Nanobody variants against the conjugative transfer protein PilI

The starting design is a 124-residue nanobody (VHH) modelled against PilI, a conjugative transfer protein from Enterobacteriaceae.

Target sequence: MPQQHPGRLQILVVDAHCKRRLFSTKTPTDPDELARRFCTPDNCLVVVLRDNRFLFRLERAPGSHCRWHKGSSSRHQHLQDWLS

Starting design: EVQLVESGGGLVQPGGSLRLSCAASGFPSFIVIKIGWVRRAPGKGEELVARINPNDGSTSYADSVKGRFTISADISKNTAYLQMNSLRVEDTAVYYCARRQEIPEDDLIWVIYWGQGTLVTVSS

The two are predicted to dock like this:
Amino acid sequence: MPQQHPGRLQILVVDAHCKRRLFSTKTPTDPDELARRFCTPDNCLVVVLRDNRFLFRLERAPGSHCRWHKGSSSRHQHLQDWLS
Amino acid sequence: EVQLVESGGGLVQPGGSLRLSCAASGFPSFIVIKIGWVRRAPGKGEELVARINPNDGSTSYADSVKGRFTISADISKNTAYLQMNSLRVEDTAVYYCARRQEIPEDDLIWVIYWGQGTLVTVSS
Repeated sequence: MPQQHPGRLQILVVDAHCKRRLFSTKTPTDPDELARRFCTPDNCLVVVLRDNRFLFRLERAPGSHCRWHKGSSSRHQHLQDWLS
Repeated sequence: EVQLVESGGGLVQPGGSLRLSCAASGFPSFIVIKIGWVRRAPGKGEELVARINPNDGSTSYADSVKGRFTISADISKNTAYLQMNSLRVEDTAVYYCARRQEIPEDDLIWVIYWGQGTLVTVSS
């Protein structure tokens, strides 16, 4: 049975210089796995949304190059929808 | 590597004009979908000011700037502009350009980049 397209993920990535990138992606098998691709030393924050609705965020631990904490608070849910 | 560099900000009196530029460099050869300007005033969130589709030239503006601001793009120079006329004190903000482009990867569709911003201060 063909699967309908379930929606798109948006990945907001903030680097260590406070520059941000917003990606739109195809829906992957595991949104957490996709988000962790952006958990590199150059980045400090990854926010994941599905169809503009907050799912979770990954934050780099203070003073760490590789430790990341998963959060479920929605304080970073403001996507700018001006490009629609 | 990838850079969006805003310029043209500064101090200007009410009623004056400024022209902001956003030069893009280091970008892979992808299709640019939209270019825009957002601003952040002191103590406020971001406001979309203007956007342009560089492929067909269509534009849209925030109500607060209609008739005063004009966005344009020069694709051959990889540069976008914001002409700001009849400036008011409430236009004081850091102005960021943003660029949305397609990504030809299997699991990504598009990405938006922002610059570091340029400060515009409107004050007598």

Numbering is sequential along each chain and follows no antibody scheme. All structures and changes in binding described here are calculated, and none is measured.

The binder's CDR3 runs alongside a PilI strand and the loop after it, with backbone hydrogen bonds to target L22, S24 and K26. Binder I103, L108 and V111 gather around target F23, and binder D107 forms a salt bridge with target R37. A second patch holds the target's C-terminal tail, W82 to S84. Here binder K34, R51 and R100 hydrogen bond to the tail backbone, while framework V38 and L48 lie against target W82. This design is the first template, meaning the best so far, on which the next mutations are made.

Round 1. K34R + L108Y + W110F leaves predicted binding about the same, and the template stays. R34 still touches target L83 but lacks the lysine's hydrogen bonds to the tail. Y108 covers target F23 and T25 as leucine does, and F110 keeps target S24 but loses L22. The individual effects may be small or may cancel.

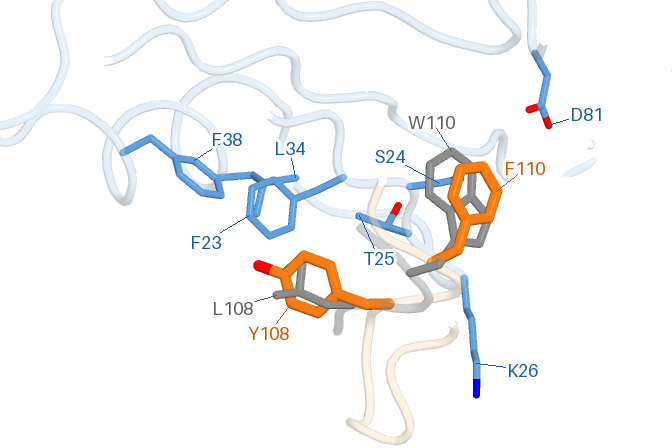
W110F and L108Y near target F23, S24 and T25, with old side chains in gray, new ones in orange and target residues in blue. These views use one predicted model apiece and draw its polar contacts as dashes; the text goes by what most predictions agree on, which may be fewer bonds.

Round 2. L108Y alone is predicted to improve binding and becomes the template. The tyrosine retains target F23 and T25 and extends to F38 in the target helix, while binder Q116 loses contact with target K19. The larger ring plausibly spans the hydrophobic surface between strand and helix. This suggests that the other mutations of round 1 together offset a gain.

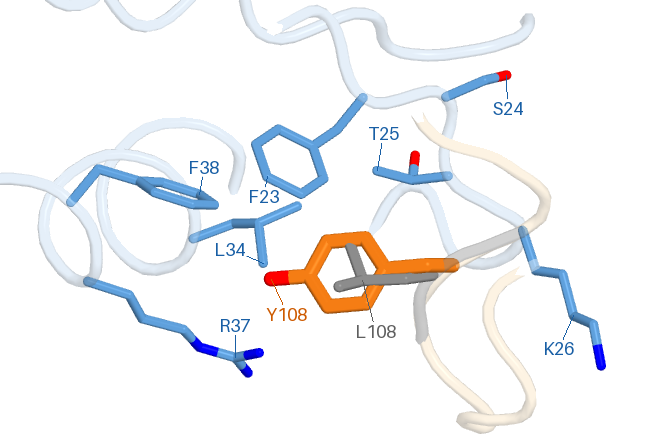
L108Y beside target F23, T25, L34 and F38.

Round 3. R100Y is strongly disfavored by the calculation. In the current template, this CDR3 arginine forms a salt bridge with target D81 and rests on L83. With tyrosine, the binder cannot be placed reliably. A rigid, neutral ring is probably a poor substitute for a flexible cation beside the acidic tail.

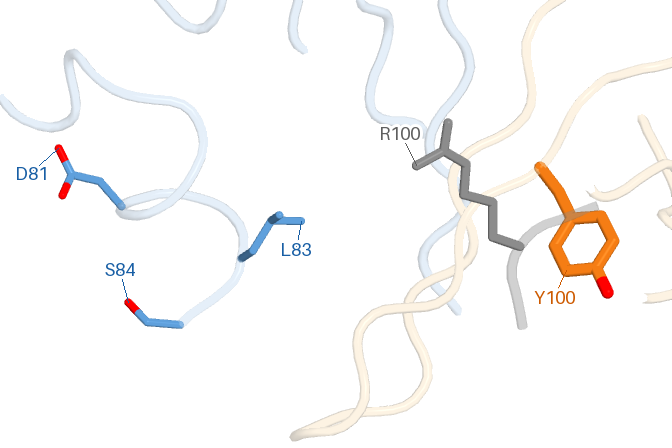
R100Y with target D81, L83 and S84.

Round 4. With R51Y, the modelled interface deteriorates. The CDR2 arginine hydrogen bonds to the backbone of target W82 and lies against L83, whereas tyrosine only grazes W82. Binder K34 also loses its hold on target L83 and S84. New tail contacts from binder K34, W110 and I112 apparently cannot replace the polar grip.

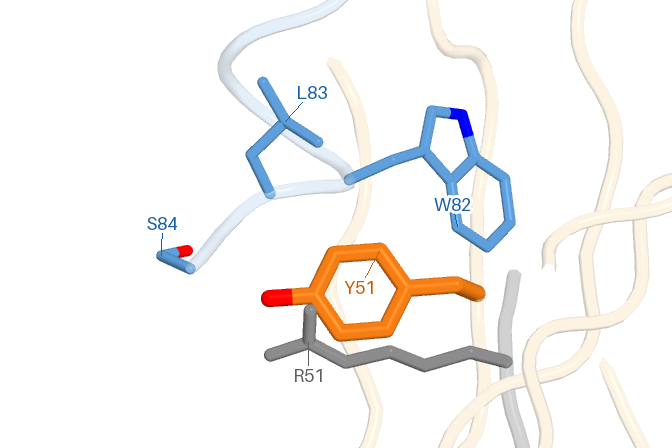
R51Y next to target W82, L83 and S84.

Round 5. Y108P has a strongly negative predicted effect. It removes the ring that covers target F23, T25 and F38, and no dependable binding mode emerges. Proline has little reach and restricts the backbone, so it may both uncover this surface and distort CDR3.

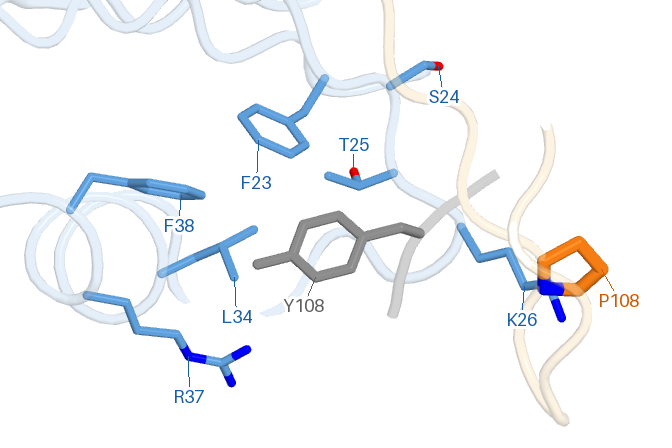
Y108P laid onto the template's pose, near target F23, T25 and F38.

Round 6. Y108W + W110Y + I112F is predicted to bind far more weakly. In the template, Y108 sits on the patch around target F23, while W110 and I112 pair with the target strand and share L22. The variant's placement is too uncertain to read contacts from. Bulkier groups at 108 and 112 might crowd the interface, but no mutation is tested separately.

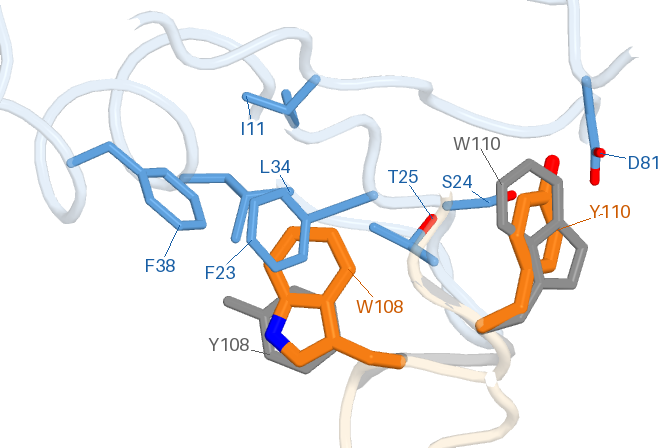
Y108W and W110Y among target F23, S24, F38 and D81.

Round 7. D106F + D107P + V111I is predicted to impair binding severely. Template D106 only brushes target K26, V111 touches target F23, and D107 bonds to the backbone of target K26 and pairs with R37. The variant has no trustworthy pose. Proline lacks both the charge and the backbone NH of aspartate, which makes it a plausible cause, though an unproven one.

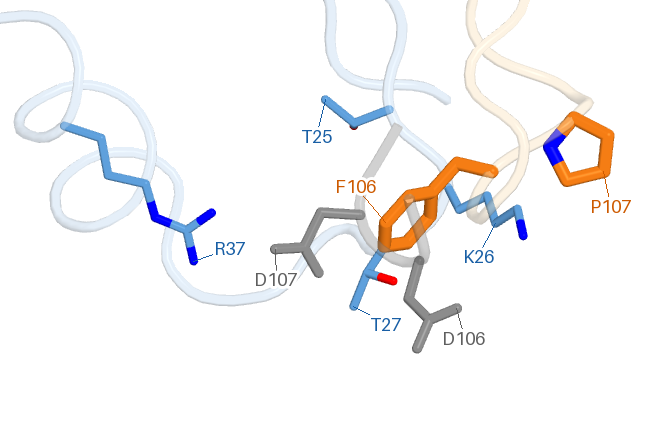
D106F and D107P superimposed on the template's pose, by target K26 and R37.

Round 8. The calculation heavily disfavors I112E. Isoleucine pairs with the backbone of target L22 and nestles against L22 and L83, linking strand and tail. With glutamate, the model settles on no clear arrangement. Burying a carboxylate between leucines is likely to be costly.

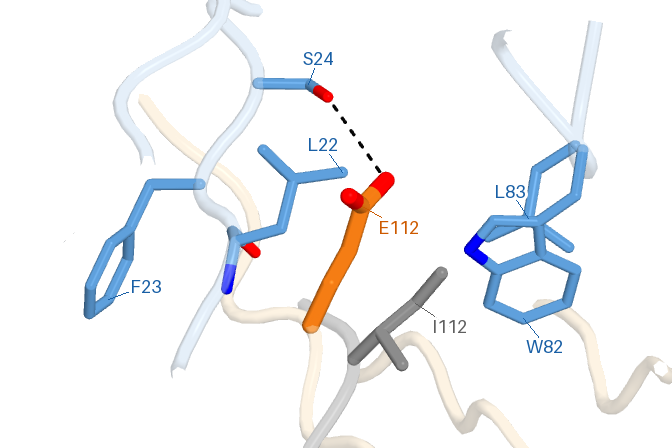
I112E with target L22, W82 and L83.

Round 9. Under R99I + R100H + E105W, the modelled interface deteriorates sharply. H100 touches target W82 in place of the arginine's D81 salt bridge and L83 contact. I99 loses a marginal contact with target L83, and W105, like the glutamate, only skims target K26. Binder K34 also lets go of target L83 and S84. A loosened tail would fit round 3, although any of these mutations may contribute.

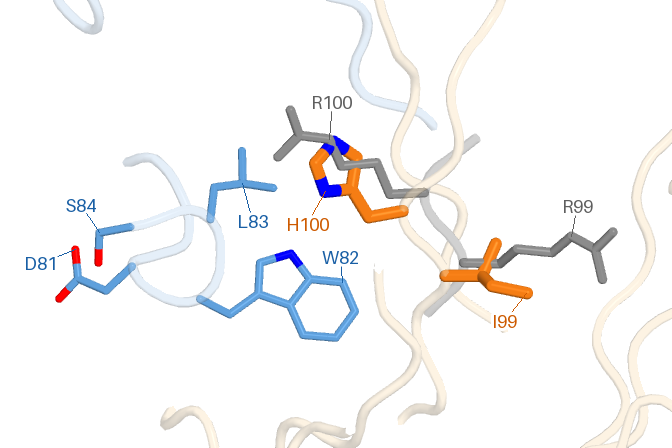
R100H and R99I beside target D81, W82, L83 and S84.

Round 10. I31R + Y108L + I109N is predicted to bind more tightly, and all three mutations pass into the template. Position 31 in CDR1 has no lasting target contact before or after. L108 keeps target T25 but gives up F23 and F38, while N109 keeps the backbone bond to target S24 and the K26 contact but loses T25. These contacts do not explain the gain. Since tyrosine outperforms leucine in round 2, the benefit may come from the other mutations.

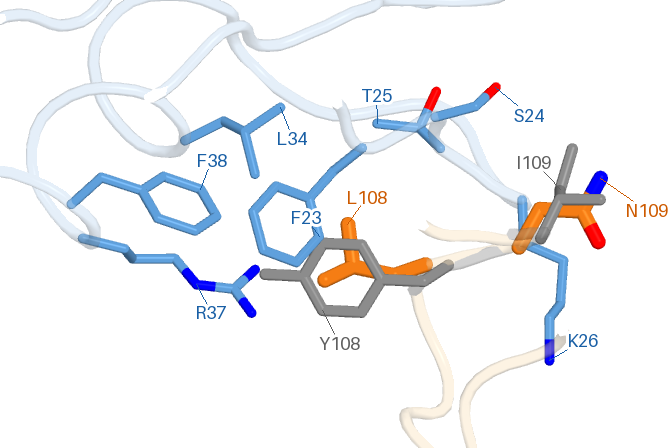
Y108L and I109N near target F23, S24, T25 and K26.

Round 11. The predicted effect of E105D is positive, and it is carried forward. In this background either acid forms a salt bridge with target R37 and a backbone hydrogen bond with K26. The differences lie nearby, where binder L108 gains target F23 and L34, and binder V111 gains target R21. The shorter side chain may let CDR3 settle closer while preserving the charge pair.

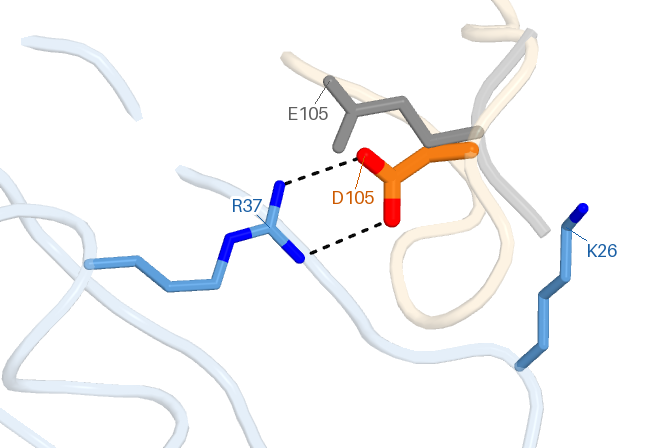
E105D with target K26 and R37.

Round 12. N109P is disfavored by the calculation. The backbone hydrogen bond to target S24 disappears, and the side chain trades target K26 for T25. Binder D105 loses its bond to target K26 and binder W110 leaves target L22, although binder L108 gains target F38. Proline has no amide hydrogen and probably interrupts the strand pairing.

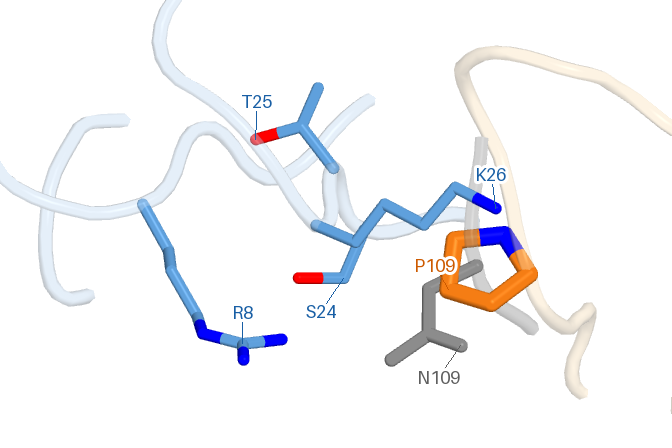
N109P alongside target R8, S24, T25 and K26.

Round 13. D105S + L108Y + W110F is predicted to bind more weakly. S105 keeps the backbone bond to target K26, but target R37 loses its salt bridges to binder positions 105 and 107. Y108 adds target S24 and T25, while F110 exchanges target L22 and D81 for L83. Binder R51 also loses its bond to target W82. The lost polar interactions may outweigh the wider tyrosine contact.

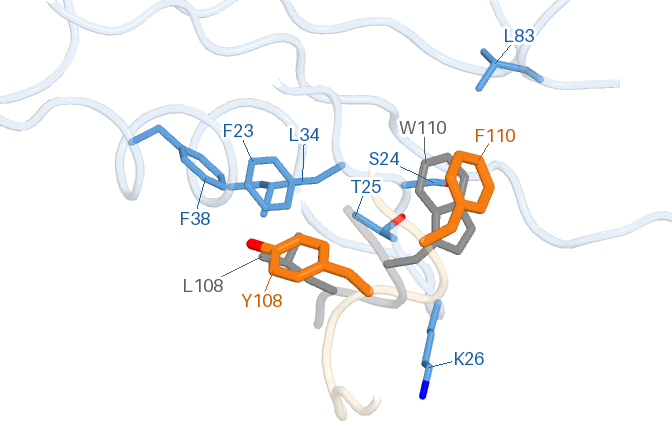
L108Y and W110F near target F23, S24, L34 and L83.

Round 14. For R51K + A98G + L108I, the predicted effect is negative. K51 only skirts the tail, without the arginine's hydrogen bond to target W82, and position 98 remains marginal. I108 keeps target F23 and L34 and adds F38, while binder V111 loses target R21. Losing the guanidinium at 51 is a reasonable explanation given round 4, but it is not isolated here.

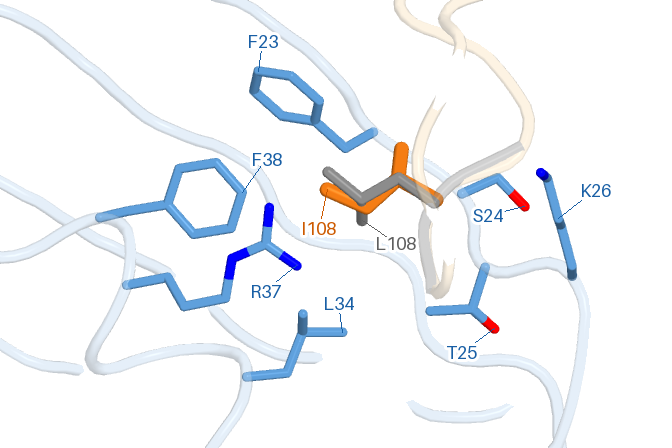
L108I against target F23, L34 and F38.

Round 15. R100L + W110N + V111I is predicted to impair binding greatly. Template R100 bonds to the backbone of target L83, W110 lies across target L22, S24 and D81, and V111 meets target R21 and F23. No convincing complex is obtained for the variant. Removing a hydrogen bond donor and a broad ring together could weaken the hold on both tail and strand.

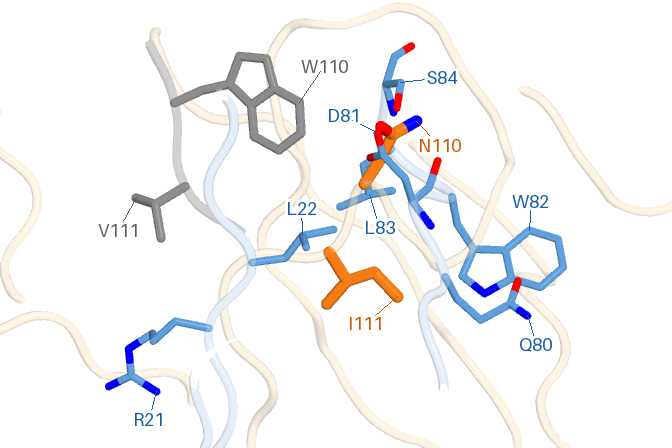
W110N and V111I overlaid on the template's pose, near target R21, L22 and D81.

Round 16. With L108T, the design is predicted to bind much more weakly. Leucine rests on target F23 and L34, whereas threonine hardly reaches F23 and S24. The salt bridge from binder D105 to target R37 also goes, as do the contacts of binder R51 with target L83 and binder V111 with target R21. A small polar residue seems unable to seat the loop on this hydrophobic patch.

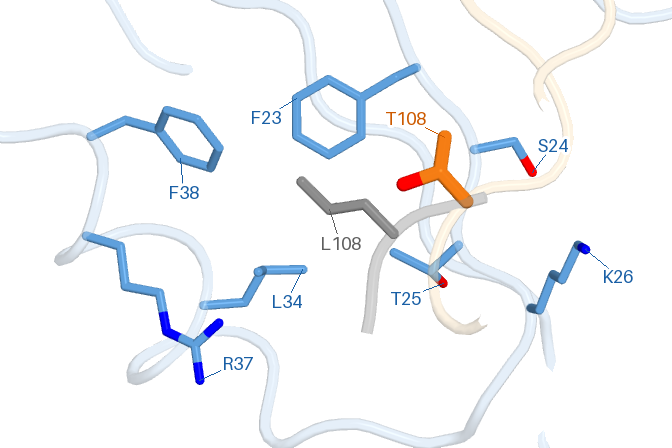
L108T facing target F23, S24 and L34.

Round 17. R51S + R99K + R100F is strongly disfavored by the calculation. The arginine hydrogen bonds to target W82 and L83 vanish, and neither S51 nor K99 keeps a stable contact. The binder shifts, putting F100 against target M1 and P2 and separating binder V38 from target W82. The likely reading is that the tail is no longer held in place.

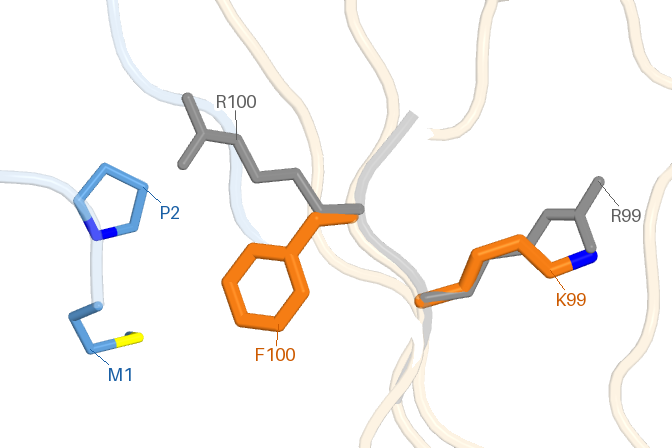
R100F and R99K with target M1 and P2, the old binder laid onto the new pose.

The best design overall is the template from round 11, which differs from the start by I31R + E105D + I109N. It is predicted to bind much more tightly than the start, and its interface is modelled with moderate confidence.

Final design: EVQLVESGGGLVQPGGSLRLSCAASGFPSFRVIKIGWVRRAPGKGEELVARINPNDGSTSYADSVKGRFTISADISKNTAYLQMNSLRVEDTAVYYCARRQEIPDDDLNWVIYWGQGTLVTVSS

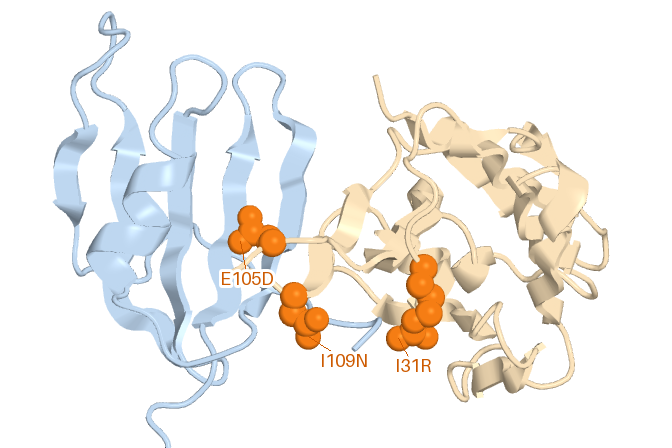
The whole final complex, with PilI in pale blue, the binder in pale orange and side chains that differ from the start as orange spheres.

The predictions favor a binder that holds the PilI strand and tail together. Along the strand and adjoining loop, binder positions 107, 109, 110 and 112 supply backbone hydrogen bonds. Position 108 needs a sizeable hydrophobic side chain for the surface around target F23: tyrosine is preferred in the starting background, while leucine serves in the best design. Nonpolar I112 suits the space between target L22 and L83. W110 is retained and R31 and N109 are adopted, though these positions are varied only in combinations.

At the polar sites, the predictions favor arginine at binder positions 51 and 100 for the tail, supported by K34. Acids at binder 105 and 107 complement target R37, with aspartate preferred to glutamate at 105. The calculations argue against proline at 108 or 109, threonine at 108, a negative charge at 112, and aromatic replacements for the arginines that hold the tail.